# Editing a minibinder against a thiamine pyrophosphate enzyme domain

The surface this binder covers is a largely hydrophobic stretch of helix, flanked by a short strand, loops offering hydrogen bonds, and an arginine-bearing helix. It belongs to a thiamine pyrophosphate enzyme TPP-binding domain-containing protein from Actinomycetes. All structures and binding effects here are computed rather than measured, and may be mistaken.

Target sequence: MRYEDAFRALLDAHADAAVVATCGHISRDLFGFDDRGGNLYLVGSMGMAGPVALGVSIQLPSTTVIAIDGDGSAAMNLSGAASVAGSGNRILHVVLDNGQHGSTGGQRVSPSGDLAAVARGLGYRTVLDITTEDGLAGIAGIARFPAFARIRVAPRSGPIGPRVSLAPRELRDRFAAHLRSDGHEMRGEGR

Starting binder, 63 residues: SIEEAKKIYKKIAKYLKDNGEIDEDEDDDSIDVIEKVLQYMQLNGLNKDAMNIIAMYYYGKII

In silico complex, binder last:
Amino acid sequence: MRYEDAFRALLDAHADAAVVATCGHISRDLFGFDDRGGNLYLVGSMGMAGPVALGVSIQLPSTTVIAIDGDGSAAMNLSGAASVAGSGNRILHVVLDNGQHGSTGGQRVSPSGDLAAVARGLGYRTVLDITTEDGLAGIAGIARFPAFARIRVAPRSGPIGPRVSLAPRELRDRFAAHLRSDGHEMRGEGR
Amino acid sequence: SIEEAKKIYKKIAKYLKDNGEIDEDEDDDSIDVIEKVLQYMQLNGLNKDAMNIIAMYYYGKII
Repeated sequence: MRYEDAFRALLDAHADAAVVATCGHISRDLFGFDDRGGNLYLVGSMGMAGPVALGVSIQLPSTTVIAIDGDGSAAMNLSGAASVAGSGNRILHVVLDNGQHGSTGGQRVSPSGDLAAVARGLGYRTVLDITTEDGLAGIAGIARFPAFARIRVAPRSGPIGPRVSLAPRELRDRFAAHLRSDGHEMRGEGR
Repeated sequence: SIEEAKKIYKKIAKYLKDNGEIDEDEDDDSIDVIEKVLQYMQLNGLNKDAMNIIAMYYYGKII
């Protein structure tokens, strides 16, 4: 599967979702694929897509919030994933796994199937391990949240997406405006 | 705790402003400040649990 196949499946199945994309190549690829007001592209810190999505989800309890990580960024912050898993919030935590783990100094994360097993152990209510294009159909059928989806993608062979050209203030303002549109309910006080 | 994470955030944000890494006029409740604090903590190997709470709390606050 290509990165674009995963993005299409996610956005078609969850058109109204708030999306938090991890920094770097994944944010640039999503930006180039289908930039929407509901996309928040993280700019610096690795491994924070889950915790940021949790913060968003607390403010929007009835809206699906999608966190998009790569296998490397997910592996950098398993404690953040544990917080998402234990939250009970409507979060779909996605890991786009190209088989190139982020650990290089002898701290290898488990083989490509093990992130799904880790997610089950952390307590995600739904865990999908998607290795084929036919398996992408399962994304639309998620009934129990928080959910975790590991999606196997081919390593990139072409250019990465364009740099995200929006200033952080502009990204924040349009994201907040999108979340206040019809169909989103903001919580007045969060936990 | 959230209160401990907030104290850490404010201390680092002030430190970064004092050293010219962040604009002194920038709101502490902006993506620019949040990300620079998180980057500082990540580069210096600081408390991952506090980073998770900071990301959750401050991003939730600004939307």

The binder meets the target mainly through its second and third helices. Every edit is to the binder, and each trial is built on and compared with the running best, initially the starting design.

## Trial 1: leucine 38 to tyrosine, tyrosine 59 to tryptophan

The pair ranks far lower and is dropped. In the second helix, Tyr38 keeps the target's Ser45 and adds Met48. In the third, Trp59 touches the target's Leu40, Leu42 and Val52, as tyrosine did. The binder's Glu35 and Gln39 lose contacts with the target's Val43–Ser45 loop, so the added bulk may displace the second helix.

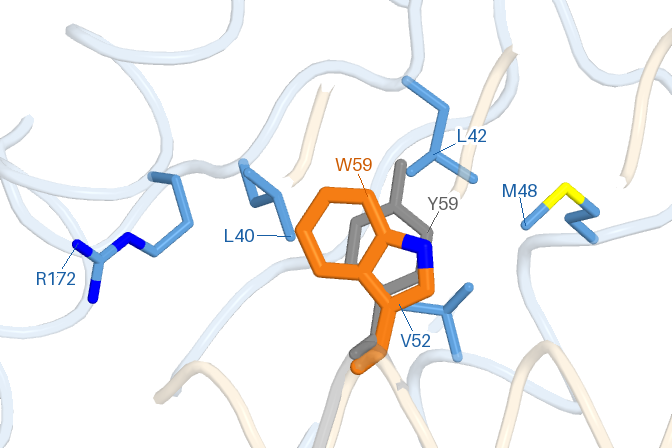
Tyrosine 59 to tryptophan near the target's Leu40, Leu42 and Val52, with the old side chain gray, the new one orange and target residues blue. Each close-up shows one of several predicted models, with close polar atoms joined by dashes; the text counts only contacts that most of the models share.

## Trial 2: asparagine 52 to methionine, isoleucine 63 to leucine

These edits are predicted to destabilize the complex greatly. The binder's Asn52, in the third helix, hydrogen-bonds to the target's Asn77 and Ser79, and methionine cannot replace those bonds. The terminal Leu63 adds the target's Leu60 and Ala176, but the binder's Ile62 loses its backbone bond to Arg172. Lost polar pairing may outweigh the extra packing.

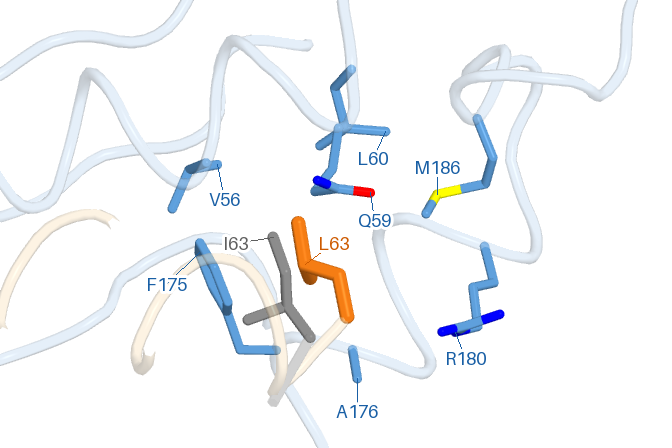
Isoleucine 63 to leucine among the target's Val56, Leu60, Phe175 and Ala176.

## Trial 3: asparagine 52 to serine, methionine 56 to tryptophan

This design comes out behind in the prediction. The shorter Ser52 bonds to the target's Asn77 but misses Ser79. Trp56, facing the hydrophobic helix, trades the target's Gly55 for Pro51, and the binder's Glu35 loses its bonds to Ser45. Either edit could be responsible.

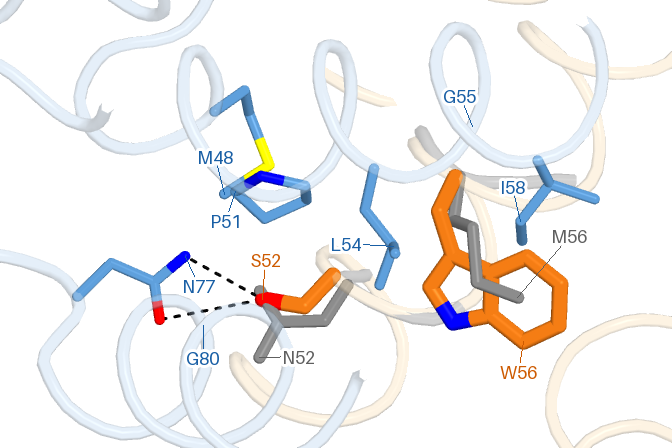
Asparagine 52 to serine and methionine 56 to tryptophan, near the target's Pro51, Leu54 and Asn77.

## Trial 4: lysine 48 to asparagine, asparagine 52 to glutamine, isoleucine 62 to serine

A much weaker binder is expected. Early in the third helix, Lys48 bonded to the backbone of the target's Met76 and lay against Asn77, whereas asparagine finds no lasting partner. Gln52 keeps the bonds to the target's Asn77 and Ser79 and adds one to Gly80, while Ser62 still holds Arg172. Losing the lysine's reach is one plausible cost.

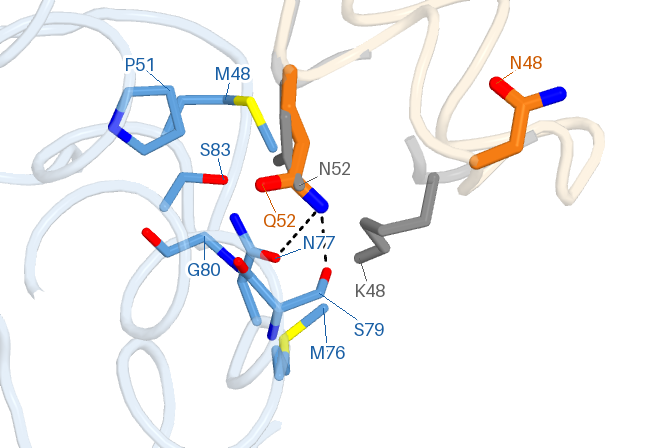
Asparagine 52 to glutamine and lysine 48 to asparagine, beside the target's Met76, Asn77 and Ser79.

## Trial 5: asparagine 52 to threonine, methionine 56 to glutamine, isoleucine 63 to leucine

The combination ranks far worse. Like serine, Thr52 misses the target's Ser79. Gln56 gives up the target's Gly55 and puts a polar amide against Leu54 and Ile58, probably a poor match. Leu63 again widens its contacts without rescuing the design.

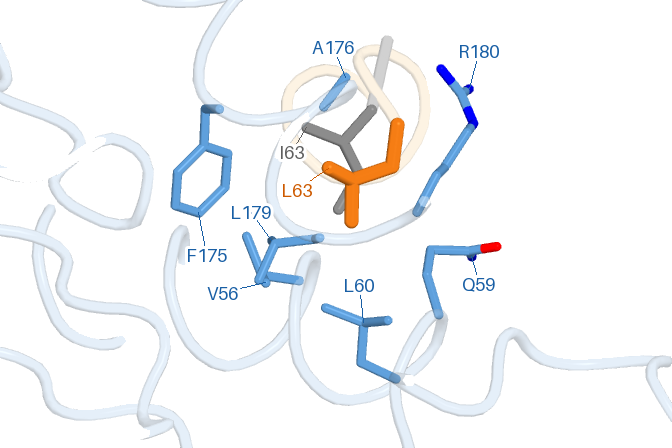
Isoleucine 63 to leucine, with the target's Val56, Leu60, Phe175 and Leu179.

## Trial 6: glutamine 39 to histidine, glutamine 42 to tyrosine, methionine 51 to isoleucine

The prediction puts this design far behind. In the second helix, His39 leaves the target's Gly44 and only grazes Ser45, while Tyr42 swaps a hydrogen bond to the Met46 backbone for contact with Met76. Ile51 retains the target's Met48. The flexible glutamines may fit this loop better than rings do.

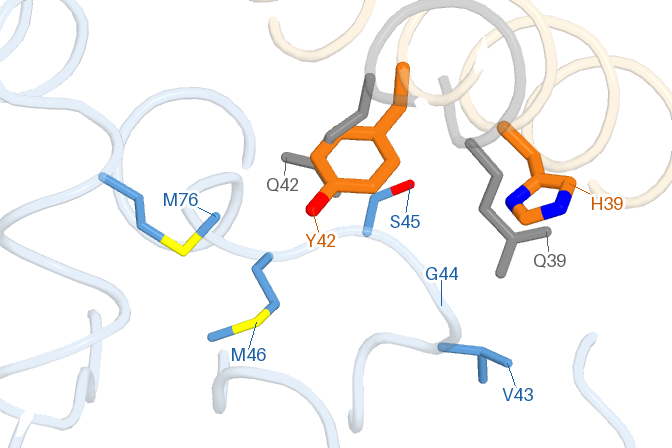
Glutamine 42 to tyrosine and glutamine 39 to histidine, along the target's Gly44, Ser45 and Met46.

## Trial 7: aspartate 32 to tryptophan, glutamate 35 to threonine, glycine 60 to tryptophan

This set ranks far lower. Previously, Asp32 touched the target's Pro168, Glu35 bonded to Ser45, and Gly60 lay close to Gly55 and Gln59. The edited binder cannot be placed reliably, so its contacts are unknown. The large tryptophans may simply not fit.

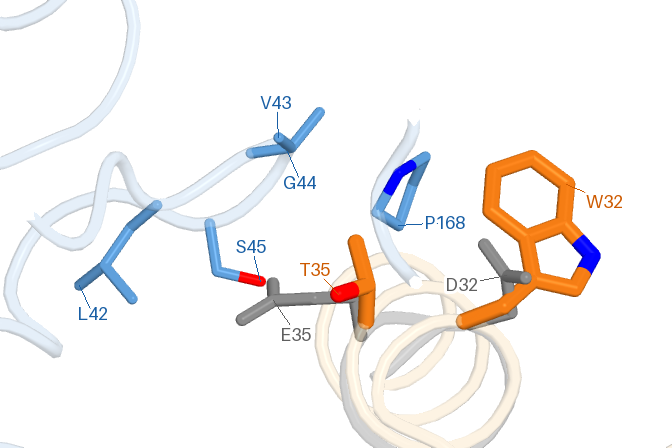
Glutamate 35 to threonine and aspartate 32 to tryptophan, with the target's Val43, Ser45 and Pro168.

## Trial 8: glutamate 35 to glutamine, methionine 56 to isoleucine

Together these edits are predicted to stabilize the complex, and both enter the running best. Gln35 gives up glutamate's bonds to the target's Ser45 and rests against Pro168. Ile56 keeps the target's Leu54 and exchanges Gly55 and Ile58 for Pro51. The binder's Ala55 also meets Pro51, and its Asp32 gains a salt bridge to Arg169.

A compact hydrophobe may seat the third helix better, and a neutral amide is cheaper to bury than a charge, but neither edit is tested alone.

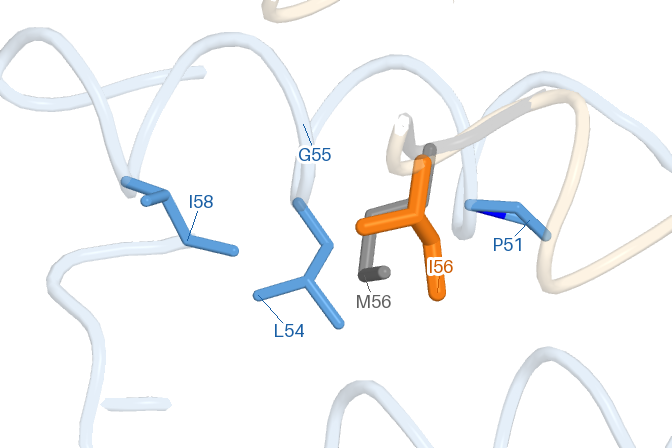
Methionine 56 to isoleucine, facing the target's Pro51, Leu54, Gly55 and Ile58.

## Trial 9: aspartate 49 to arginine, tyrosine 59 to methionine

The ranking is essentially unchanged, and the running best stays. Asp49 only brushed the target's Ser79, and arginine finds no regular partner. Met59 keeps the target's Val52 but loses Leu40 and Leu42, while the binder's Gln35 gains a bond to the Val43 backbone. The aromatic ring seems dispensable in this combination.

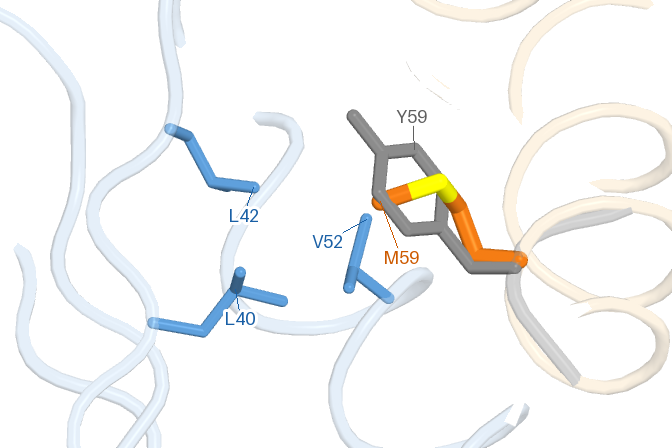
Tyrosine 59 to methionine near the target's Leu40, Leu42 and Val52.

## Trial 10: tyrosine 59 to methionine, glycine 60 to serine, isoleucine 62 to valine

This version is expected to be a far weaker binder. Met59 again leaves the target's Leu40 and Leu42. Ser60 meets the target's Gly55 and Ile58, and its backbone bonds to Gln59. At the end of the third helix, Val62 loses isoleucine's packing and backbone bond with the target's Arg172. The binder's Asp32 also loses its salt bridge.

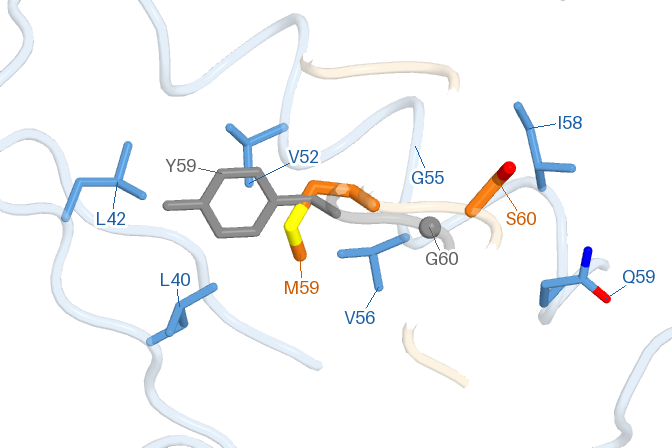
Tyrosine 59 to methionine and glycine 60 to serine, with the target's Val52, Gly55, Ile58 and Gln59.

## Trial 11: tyrosine 59 to methionine, glycine 60 to serine

The pair ranks worse than the running best, though less severely than trial 10. Met59 and Ser60 make the same contacts as there, and the binder's Ile31 and Gln35 again leave the target's Pro168. Only position 62 differs between the trials, so valine accounts for the extra drop, probably by releasing the target's Arg172.

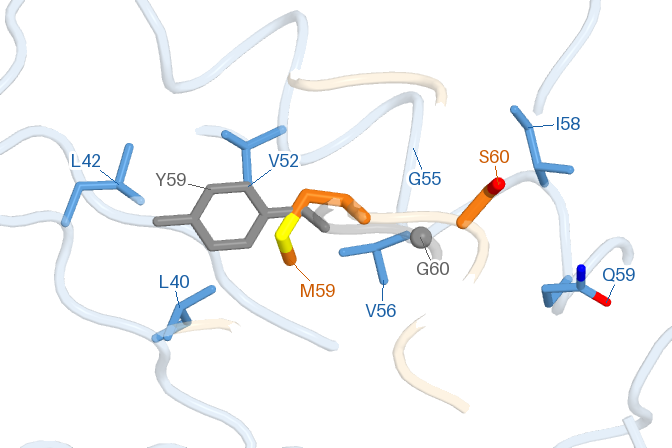
Tyrosine 59 to methionine and glycine 60 to serine, beside the target's Leu40, Leu42, Gly55 and Gln59.

## Trial 12: glutamate 26 to aspartate, serine 30 to glutamate, lysine 48 to glutamine

The prediction shows no real change, so these edits are left behind. In the loop before the second helix, Asp26 preserves the salt bridge to the target's Arg169, and Glu30 adds another. Gln48 replaces lysine's bond to the target's Met76 with one to Asn77. Unlike asparagine in trial 4, it stays engaged, suggesting that reach matters more than charge.

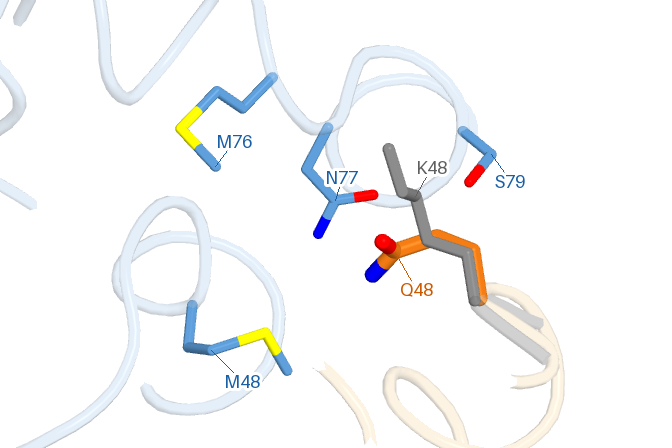
Lysine 48 to glutamine near the target's Met76 and Asn77.

## Trial 13: alanine 55 to valine, tyrosine 59 to methionine

A large destabilization is predicted. Val55 adds the target's Val52 to alanine's contact with Pro51, while Met59 keeps only Val52. The binder's Gln39 loses the target's Gly44, and its Lys48 loses the bond to Met76. Since Met59 was tolerated in trial 9, valine is the likelier cause, perhaps wedging the helices apart.

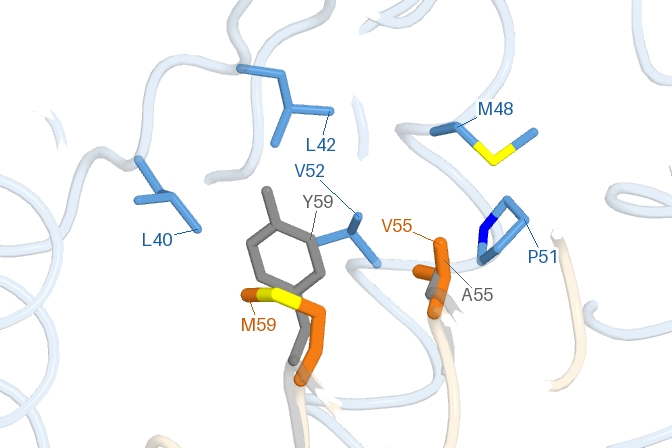
Alanine 55 to valine and tyrosine 59 to methionine, against the target's Pro51 and Val52.

## Trial 14: glutamate 26 to arginine, aspartate 32 to serine, glutamine 42 to lysine

These edits come out far behind in the prediction. Arg26 and Ser32 both forfeit salt bridges to the target's Arg169, although the binder's Asp28 steps in. Lys42 loses glutamine's bond to the backbone of the target's Met46. Removing acids beside an arginine and loosening the hold on the loop could both contribute.

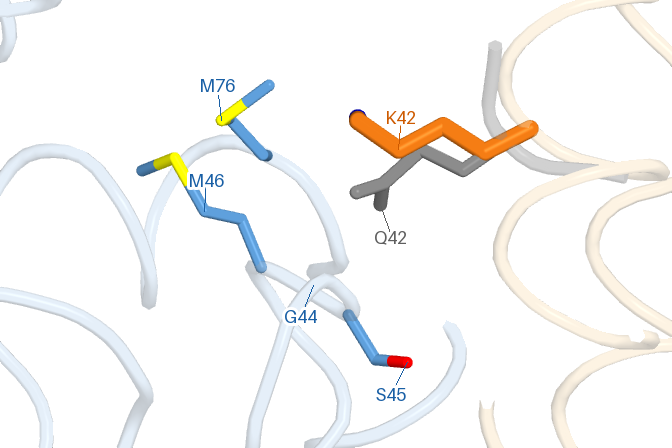
Glutamine 42 to lysine near the target's Ser45, Met46 and Met76.

## Trial 15: aspartate 23 to proline, asparagine 47 to serine, glycine 60 to serine

This design ranks higher and becomes the running best, with all three edits. Binder positions 23 and 47 lie in loops without lasting target contact before or after, though proline may stiffen its loop. Where glycine made only glancing contact, Ser60 rests on the target's Gly55 and Ile58 and bonds to Gln59 through its backbone. The binder's Ile62 gains the target's Phe175, and Ile63 trades Val56 for Leu60 and Leu179.

Serine plausibly settles the helix end, but it is not isolated, and it accompanied a loss alongside Met59 in trial 11.

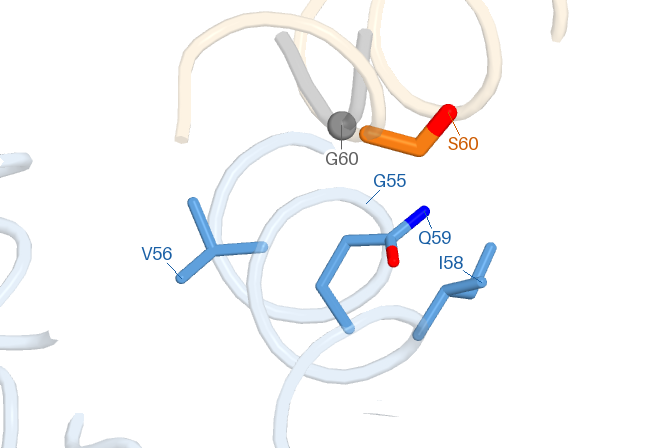
Glycine 60 to serine beside the target's Gly55, Ile58 and Gln59.

## Trial 16: tyrosine 59 to phenylalanine, isoleucine 62 to valine, isoleucine 63 to glutamine

The expected result is a weaker binder. Phe59 shifts from the target's Leu42 toward Gly55 and Val56, and Val62 again releases Arg172. Gln63 abandons the hydrophobic pocket formed by the target's Leu60, Phe175, Leu179 and Met186, along with the backbone bond to Arg180. A polar amide probably suits that pocket poorly.

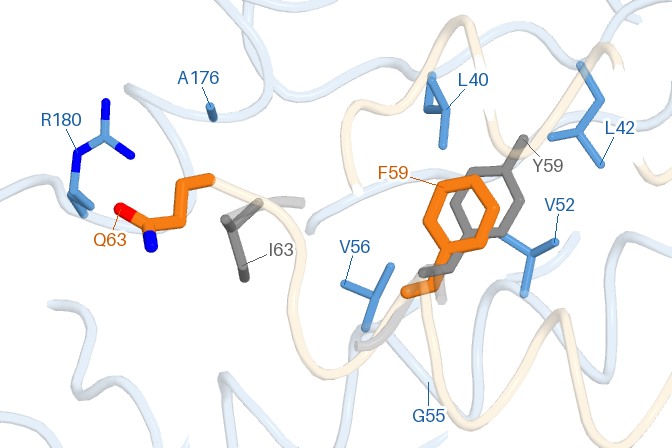
Isoleucine 63 to glutamine and tyrosine 59 to phenylalanine, with the target's Leu40, Val52, Ala176 and Arg180.

## Trial 17: glutamate 26 to aspartate, isoleucine 31 to glutamate, tyrosine 59 to leucine

The design ranks far worse, and its position on the target is too uncertain to read contacts. Asp26 was tolerated in trial 12, which points toward the other edits. Glu31 puts a charge where isoleucine lay against the target's Pro168 and Arg172, and Leu59 may underfill tyrosine's site.

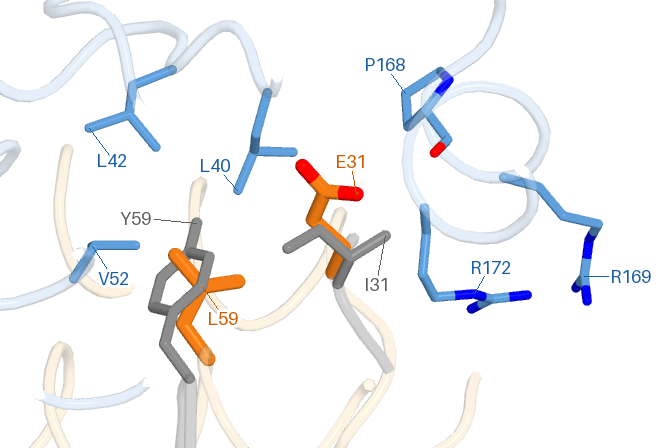
Isoleucine 31 to glutamate and tyrosine 59 to leucine, with the target's Leu40, Leu42, Pro168 and Arg172.

## Trial 18: asparagine 52 to glutamine, isoleucine 62 to glutamate

This pair is predicted to destabilize the complex markedly. Gln52 keeps the target's Pro51 but this time bonds to neither Asn77 nor Ser79. Glu62 gains a salt bridge to the target's Arg172 while losing Phe175, and the binder's Ser60 and Ile63 shed contacts. The new ion pair apparently cannot repay those losses.

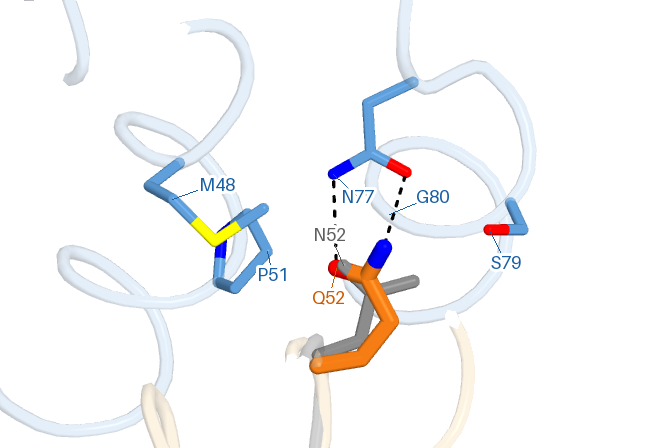
Asparagine 52 to glutamine near the target's Pro51, Asn77 and Ser79.

## The final design

The overall best comes from trial 15 and ranks far better than the start, with a confidently predicted interface. It carries Gln35 and Ile56 from trial 8, plus Pro23, Ser47 and Ser60.

Final sequence: SIEEAKKIYKKIAKYLKDNGEIPEDEDDDSIDVIQKVLQYMQLNGLSKDAMNIIAIYYYSKII

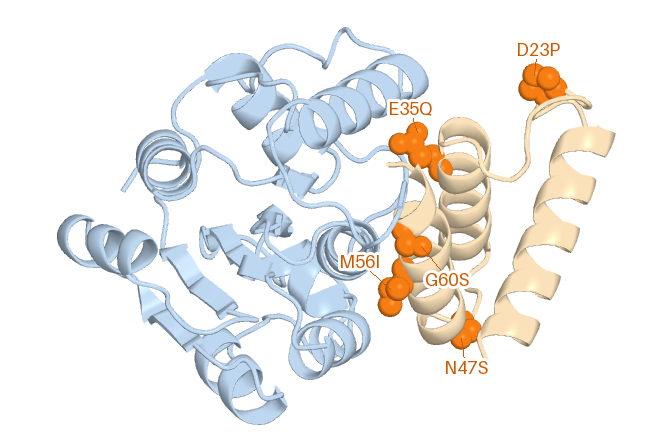
The final complex, with the target pale blue, the binder pale orange and side chains that differ from the start as orange spheres.

## What this target wants from a binder

The predictions favor a closely fitted third helix, although grouped edits leave most individual preferences inferred. Against the target's Pro51–Ile58 stretch, they favor small Ala55, compact Ile56 and, in the presence of Tyr59, Ser60. Tyr59 covers the target's Leu40, Leu42 and Val52, with methionine tolerated in only one combination. Ile62 holds the target's Arg172 and Phe175, and Ile63 fills the neighboring hydrophobic pocket.

Around this core, the favored binder has Asn52 bonding to the target's Asn77 and Ser79, a long polar residue at 48, and glutamines at 35, 39 and 42 along the target's Val43–Met46 loop. Its Ile31 meets the target's Pro168, and acids at 26 and 32 pair with Arg169.

The predictions argue against added bulk in the close-packed positions, polar replacements for the interface isoleucines, and valine at 62. Every design that replaces Asn52 ranks lower, and extra contacts or salt bridges do not by themselves guarantee a better predicted binder.